Client: The target is methyltransferase-like protein 27: MTKFKQSNTAKYLTSIYSVSTPTECASIYDSWSESYDVDVVQGNVEYVAPRATALRAKTEGGNMTGSILDAGCGTGLVGVALAQYGAKNIDGIDLSSGMLNEARKTGVYRDLSIVDMSKQIDKADESYDVITCCGTFTPGHVGPDPGIKELVRLAKKGGVIVATITDVIFDTGGYRAEIERLASDGLITIVATAKEPYRVGSNTLAHMVVLRRSNLAIGH

The starting design is a 91-residue minibinder: HHHGGGGDDDERAMREHRIMFPIIMDMLYHLLDEMRAEIRREGGDDEEKNRQYRELRRAVQRAERANQDPEEFKRRLARVMELVDRYFFED

Predicted complex (target, then binder):
């Protein structure tokens, strides 16, 4: 039988299949992410979410020449796409040091920091003209509070936030409710929440959420 | 019609599934990307490798569609992993 070459991904999948806890699964995932071959993914046009996120930030009037935060940047796929649209001041944050090491190799980031987005992010209010967050709002990772709330805090008034949120958690994980609450509180305008393909040929969909930070002051 | 320990166990199982499912799926789709990259590097016309890619891709997509049913996902994932073992590890 013809075989594919030995694959670290196949080996890690075998390991993850043998475990039964989310903690073990996340630990294996972090180790795998450090061996992640960015060239394989960047060369595959079927992984469309990062490019679509960056394009949407631009087409929704995001200031590409301003300060940009790529939250949950992973290996830097969104940052590379943003740079292709002229962005030069891109900061990246991710919890995985292995992912950040790969993101650094792209050369497109101004700053890269290890940040746990389930906590308050150590960055000033209203610091970014554009915030992207692709592939981070998935089951068991960052929740909408503080995750979405923190992105809104970090956006400048009039700033654009583009985030993907996998369909399986959009309602049940409280993301729609938190986004609607932030809009009701006058913090944001909801520009879009439509479902879009995460990968070509996949039935998994993600909501492409586009928010604009409101100019209104938060009352009492 | 009470759901004592069983109801709490079901909620915990679903919560844990929601954590593990996207991790597993991300890794599976990356594996499919690796397979395509290998086929492309070898000229793109290896009929058996293309068949193996399509078969695994189909199994992965079936597992993906079980995202709301942890037990069905486990069954479909088992088939995925049989193919992974066959295509990457068996002689």
């Amino acid at each position: 039988m013809t075989k594919f070459k030995q694959s670290n991904t196949a080996k890690y999948l075998t390991s993850i299949y043998s475990v039964s806890t989310p903690t073990e699964c996340a630990s294996i995932y972090d180790s795998w992410s450090e061996s992640y071959d960015v060239d394989v993914v960047q060369g595959n046009v079927e992984y469309v979410a990062p490019r679509a996120t960056a394009l949407r930030a631009k087409t929704e009037g995001g200031n590409m020449t301003g300060s940009i935060l790529d939250a949950g940047c992973g290996t830097g796929l969104v940052g590379v796409a943003l740079a292709q649209y002229g962005a030069k001041n891109i900061d990246g944050i991710d919890l995985s040091s292995g992912m950040l090491n790969e993101a650094r190799k792209t050369g497109v980031y101004r700053d890269l920091s290890i940040v746990d987005m389930s906590k308050q992010i150590d960055k000033a209010d209203e610091s970014y003209d554009v915030i992207t967050c692709c592939g981070t709002f998935t089951p068991g990772h960052v929740g909408p509070d503080p995750g979405i709330k923190e992105l809104v805090r970090l956006a400048k008034k009039g700033g654009v936030i583009v985030a993907t949120i996998t369909d399986v958690i959009f309602d049940t994980g409280g993301y729609r409710a938190e986004i609607e609450r932030l809009a009701s509180d006058g913090l944001i305008t909801i520009v879009a929440t439509a479902k879009e393909p995460y990968r070509v040929g996949s039935n998994t969909l993600a909501h492409m959420v586009v928010l604009r930070r409101s100019n209104l002051a938060i009352g009492h | 019609h009470h759901h004592g320990g069983g109801g709490d166990d079901d909620e915990r199982a679903m919560r844990e599934h929601r954590i593990m499912f996207p991790i597993i799926m991300d890794m599976l789709y990356h594996l499919l990307d690796e397979m395509r990259a290998e086929i492309r590097r070898e000229g793109g016309d290896d009929e058996e490798k293309n068949r193996q890619y399509r078969e695994l891709r189909r199994a992965v997509q079936r597992a993906e569609r079980a995202n709301q049913d942890p037990e069905e996902f486990k069954r479909r994932l088992a088939r995925v992993m049989e193919l992974v073992d066959r295509y990457f590890f068996e002689d």

Where does it sit?

Consultant: Binder helix 1 lies along a largely hydrophobic surface that includes target Leu13, Ile16, Tyr29 and Trp32, and reaches target Glu46 and Arg199. Helices 2 and 3 add contacts around the target's N-terminal stretch. All structures and binding outcomes here are computed predictions rather than measurements.

Client: The first round is Arg36Tyr/Asn67Trp. Binder Arg36, in helix 1, forms a salt bridge with target Glu46; binder Asn67, in a loop, grazes target Val168. Does this variant bind more tightly?

Consultant: Yes, it is predicted to, and it becomes the incumbent, the design that further edits build on. The tyrosine rests against target Glu46 and Gly201, the tryptophan against target Pro139 and Ile169. The rings probably bury more surface, though neither can take sole credit.

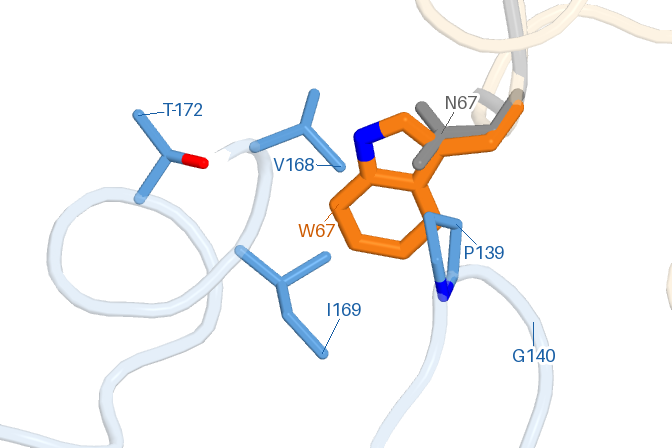
Asn67Trp near target Pro139, Val168 and Ile169, with the old binder overlaid on the new pose, the old side chain gray, the new orange and target residues blue. Here and below, any dashes link polar atoms that lie close in one sampled model; some don't hold up in repeat predictions, and the text doesn't count them.

Client: Binder Asp33 pairs with target Arg199, while binder Arg40 skims target Val45 and Glu46. Is Asp33Lys/Arg40Trp likely to hurt?

Consultant: Yes, the prediction is that it hurts. The lysine reaches target Asn44 and Tyr47, but plausibly repels target Arg199. The tryptophan finds no lasting partner.

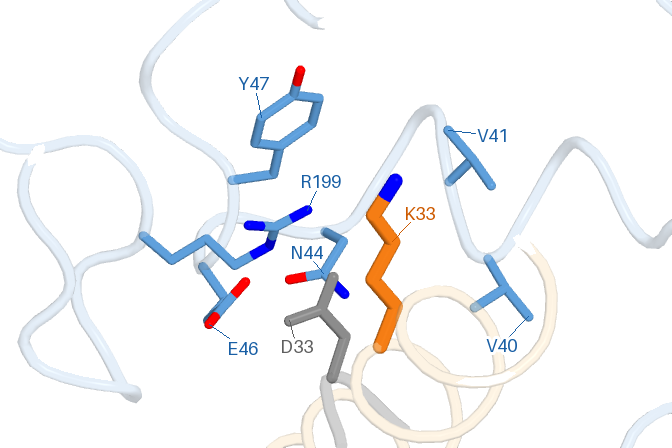
Asp33Lys with target Asn44, Glu46, Tyr47 and Arg199.

Client: Binder Tyr36 touches target Glu46 and Gly201; binder Ala63, in helix 2, has no stable contact. Tell me plainly whether Tyr36Glu/Ala63Leu helps or harms.

Consultant: It harms predicted binding. The leucine makes no stable contact either, so the likelier cause is trading a ring for a negative charge beside target Glu46.

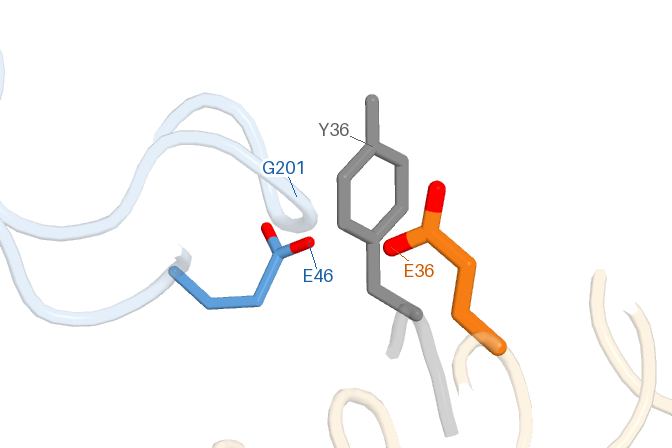
Tyr36Glu with target Glu46 and Gly201.

Client: Any benefit from Asp33Lys/Phe88Ile? Binder Asp33 has its salt bridge, and binder Phe88, in helix 3, sits against target Phe4, Ser7 and Ala10.

Consultant: None; it's a predicted liability. The lysine meets target Asn44 but forfeits the bridge. The isoleucine touches target Gln6 and Ala10 but leaves target Phe4 and Ser7. Either loss could matter.

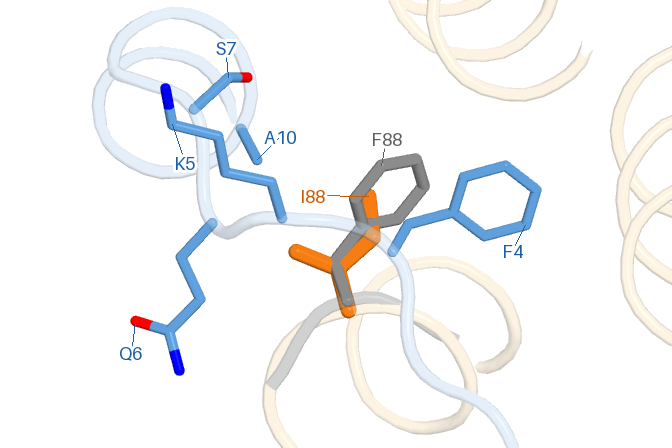
Phe88Ile with target Phe4, Gln6, Ser7 and Ala10.

Client: Is Trp67Lys/Glu90Gln worth it? Binder Trp67 covers target Pro139 and Ile169, and Glu90, in the binder's tail, brushes target Lys3.

Consultant: Probably not; binding is predicted to fall. The glutamine stays peripheral and the lysine holds no contact, which points to the lost tryptophan packing.

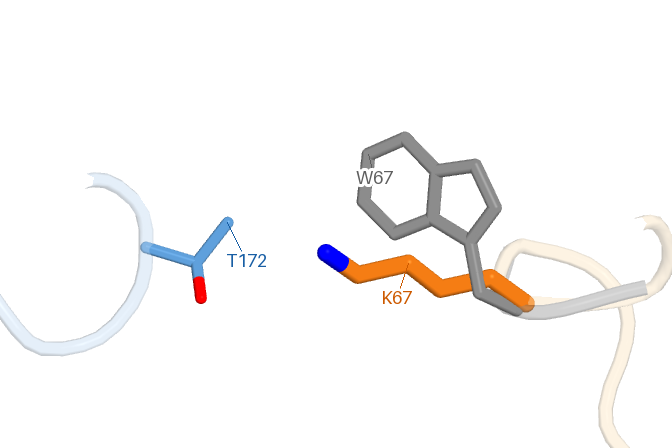
Trp67Lys with target Thr172, the old binder overlaid on the new pose.

Client: Binder Glu34 hydrogen-bonds to target Ser7 and Thr9. Binder Glu38 touches target Phe4 and bonds to the backbone of target Lys5. What's your best estimate for Glu34Asp/Glu38Val?

Consultant: It preserves binding, by this computed estimate, and the incumbent stays. The shorter aspartate only grazes target Thr9 and Tyr36, while the valine still meets target Phe4. Those hydrogen bonds appear dispensable.

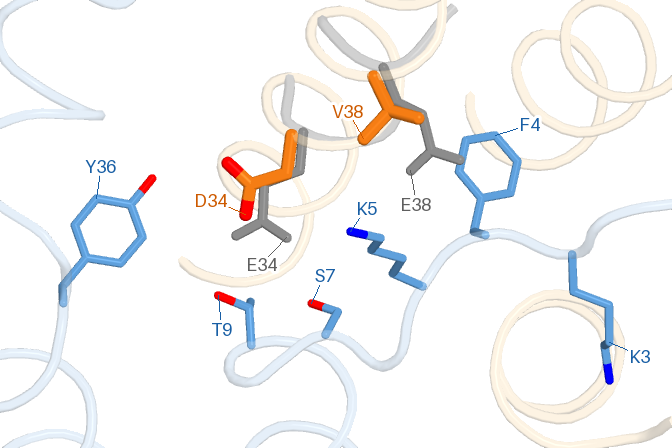
Glu34Asp/Glu38Val with target Phe4, Lys5, Ser7 and Thr9.

Client: Binder Leu32 just reaches target Ser202, and binder Glu38 lies against target Phe4 and Lys5. Does Leu32Tyr/Glu38Tyr bind more tightly than the incumbent?

Consultant: No; modelled binding is weaker. Binder Tyr32 hardly engages, and Tyr38 keeps only target Phe4. Losing target Lys5 is tolerated in the valine variant, so the trouble may be the packing lost elsewhere, around target Glu46 and Arg199.

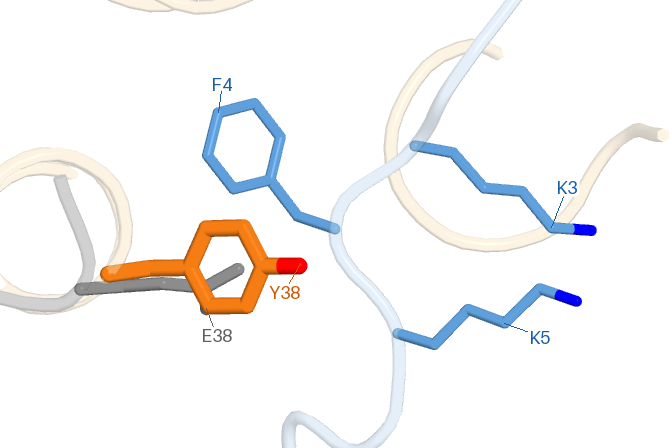
Glu38Tyr with target Lys3, Phe4 and Lys5.

Client: Binder Pro22, in helix 1, touches target His141; binder Arg57, in helix 2, touches target Ser202. Would Pro22Leu/Arg57Tyr hurt?

Consultant: Yes, it is expected to. The leucine adds target Gly140 and the tyrosine hydrogen-bonds to target Thr204. However, binder Tyr53 loses its hydrogen bonds to the backbone of target Gly201 and Ser202, which may outweigh those gains.

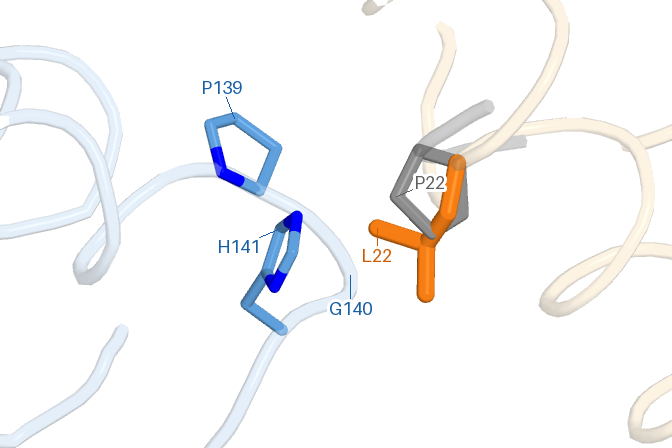
Pro22Leu with target Pro139, Gly140 and His141.

Client: Binder Trp67 rests on target Pro139 and Ile169, and binder Arg86, in helix 3, makes a backbone hydrogen bond with target Lys3. Does Trp67Asp/Arg86Glu help or harm?

Consultant: It harms, as modelled. The aspartate has no steady partner, and the glutamate loses that bond. Neither charge at binder position 67 seems to replace a broad hydrophobic ring, though both come with a second edit.

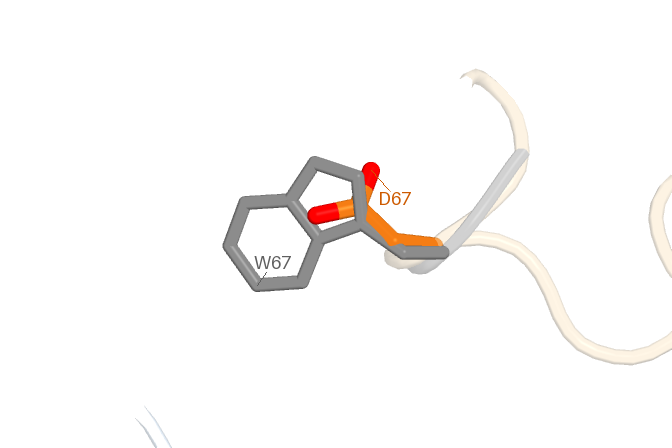
Trp67Asp, the old binder overlaid on the new pose, with no target residue near enough to draw.

Client: Binder Met27 nestles among target Tyr12, Leu13, Ile16, Tyr29 and Trp32; binder Ile39 touches target Phe4. Any benefit from Met27Trp/Ile39Gln?

Consultant: None; the pair is a computed liability. Both positions keep their partners and the tryptophan adds target Ile28, so the contacts don't explain it. Crowding, or a polar group beside target Phe4, is possible.

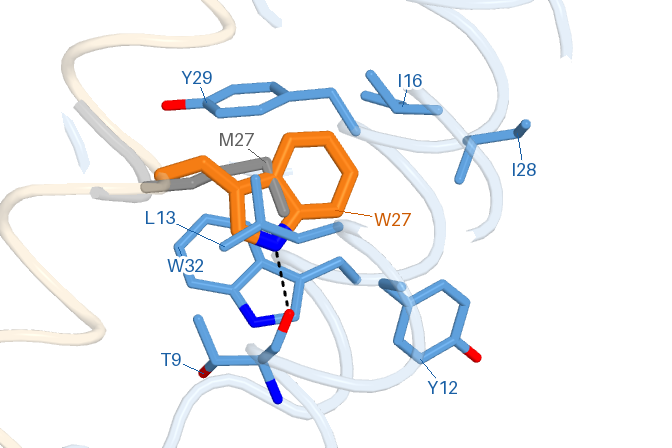
Met27Trp with target Tyr12, Leu13, Ile16, Ile28, Tyr29 and Trp32.

Client: Trp67Lys/Phe88Tyr changes the ring on target Pro139 and Ile169 and the ring on target Phe4, Ser7 and Ala10. Worth it?

Consultant: Probably not; a drop in binding is predicted. The tyrosine keeps those neighbours and adds target Lys5, but the lysine is disengaged and the binder shifts position. Removing the tryptophan is again a likely contributor.

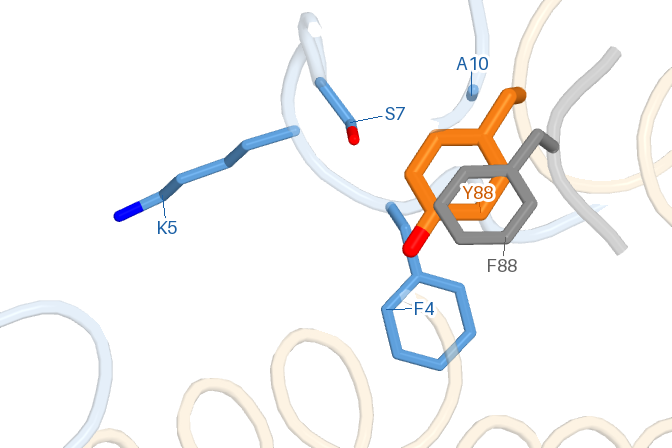
Phe88Tyr with target Phe4, Lys5, Ser7 and Ala10.

Client: Binder Leu31 fits against target Thr9, Ala10 and Leu13, while binder Leu32 skims target Ser202. Does Leu31Thr/Leu32Arg strengthen, weaken or preserve binding?

Consultant: It weakens it, by this prediction. The threonine scarcely reaches the leucine's partners, and the arginine meets target Ser202 close to target Arg199. Poorer hydrophobic filling and charge repulsion could both contribute.

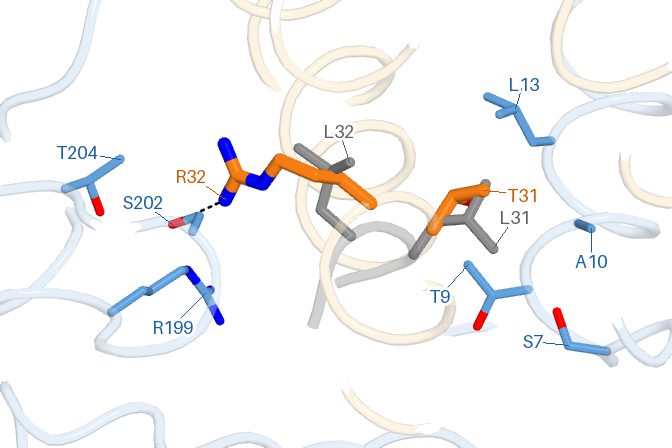
Leu31Thr/Leu32Arg with target Thr9, Ala10, Leu13, Arg199 and Ser202.

Client: Binder Asp33 bridges to target Arg199, and binder Tyr53, in helix 2, bonds to the backbone of target Gly201 and Ser202. Is binding tighter with Asp33Ser/Tyr53Thr?

Consultant: No, it is predicted to be weaker. The serine hydrogen-bonds to target Arg199 but has no charge, and the threonine merely brushes target Phe4. Both changes plausibly loosen the hold on this region.

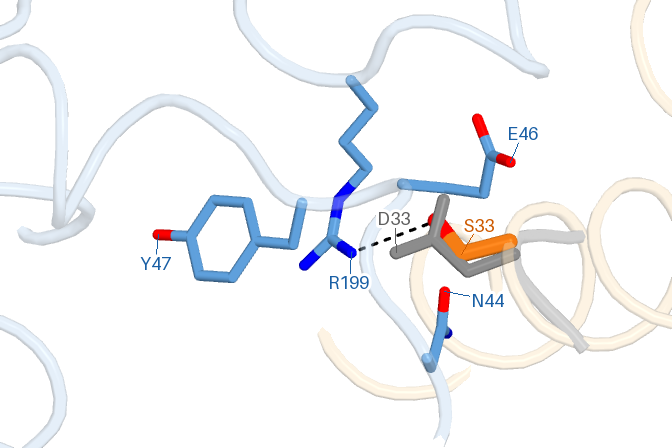
Asp33Ser with target Asn44, Glu46, Tyr47 and Arg199.

Client: Binder Asp26 hydrogen-bonds to target Tyr29, and binder Glu34 to target Ser7 and Thr9. Could you say whether Asp26Ile/Glu34Asn is likely to hurt?

Consultant: Yes, it likely hurts, going by the prediction. The isoleucine lies against target Tyr29 and Trp32, the asparagine makes only faint contacts, and those hydrogen bonds disappear. Since the Glu34Asp variant tolerates losing its share, I suspect position 26 or the loss of negative charge.

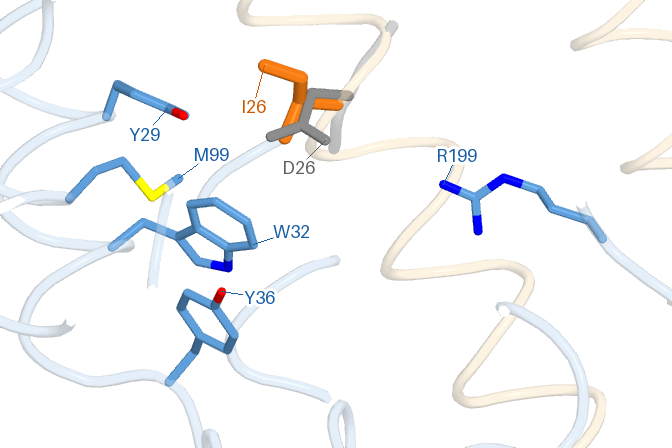
Asp26Ile with target Tyr29, Trp32 and Arg199.

Client: Binder Tyr29, in helix 1, leans on target Arg199; binder Leu77, in helix 3, on target Tyr17. Plainly, does Tyr29Phe/Leu77Phe help or harm?

Consultant: It helps predicted binding, and this becomes the incumbent. Both phenylalanines keep the same partners, and binder Met81 gains target Thr14. Aromatic packing against target Tyr17 or shedding a hydroxyl might be responsible, but the contacts don't settle it.

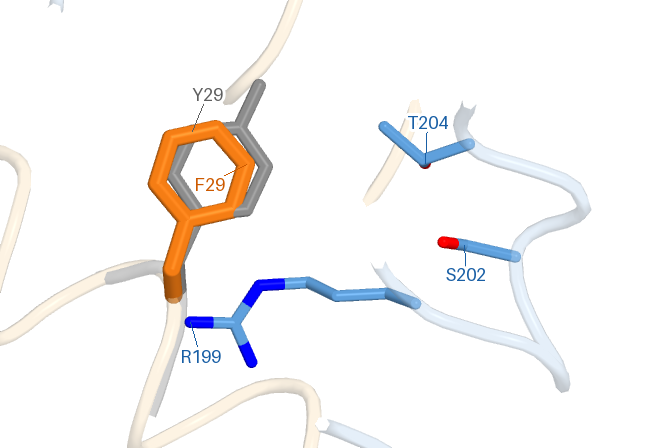
Tyr29Phe with target Arg199, Ser202 and Thr204.

Client: Binder Glu16, in helix 1, touches target Pro22, and binder Tyr36 touches target Glu46 and Gly201. Any benefit from Glu16Arg/Tyr36Trp?

Consultant: No benefit and no harm are predicted, so the incumbent stays. Both positions keep their partners, and the tryptophan adds a hydrogen bond to target Glu46. Either ring apparently suits this spot.

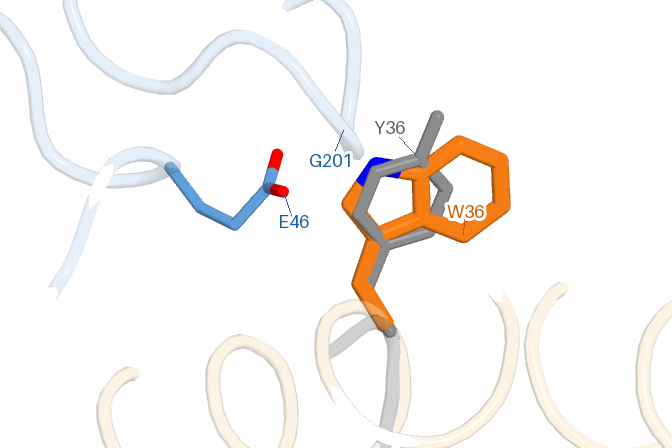
Tyr36Trp with target Glu46 and Gly201.

Client: Which design is best overall?

Consultant: The one carrying Tyr29Phe/Arg36Tyr/Asn67Trp/Leu77Phe. It is predicted to bind far better than the start, with a confidently modelled interface. Its sequence is: HHHGGGGDDDERAMREHRIMFPIIMDMLFHLLDEMYAEIRREGGDDEEKNRQYRELRRAVQRAERAWQDPEEFKRRFARVMELVDRYFFED

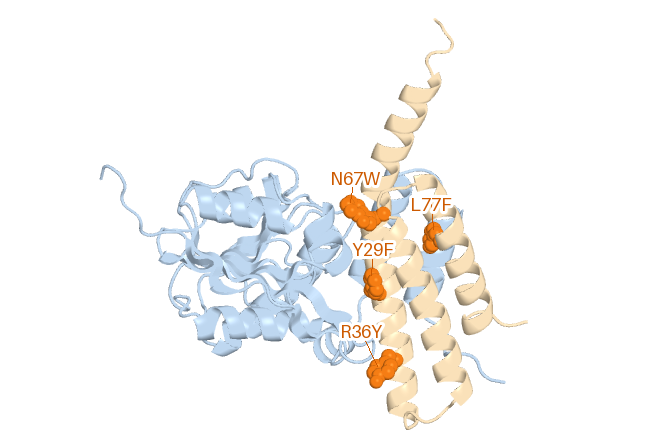
The final complex, with the target pale blue, the binder pale orange and side chains that differ from the start as orange spheres.

Client: What does this target want from a binder?

Consultant: The predictions favor a hydrophobic face on helix 1, with binder Met27 and Leu31 against the patch around target Leu13. Around it they favor aromatics: binder Trp67 on target Pro139 and Ile169, tyrosine or tryptophan at binder position 36 beside target Glu46, and binder Phe29, Phe77 and Phe88 on target Arg199, Tyr17 and Phe4, respectively. They also favor keeping binder Asp33 paired with target Arg199, binder Asp26 bonded to target Tyr29, and tyrosine at binder position 53. Binder positions 16, 34 and 38 tolerate some change.

They disfavor positive charge near target Arg199, an acid at binder position 36, charged replacements for binder Trp67, and smaller side chains at binder positions 31 and 88. Extra bulk, as at binder position 27, can add contacts without improving predicted binding. Because every round pairs two edits, each single-position preference remains an inference.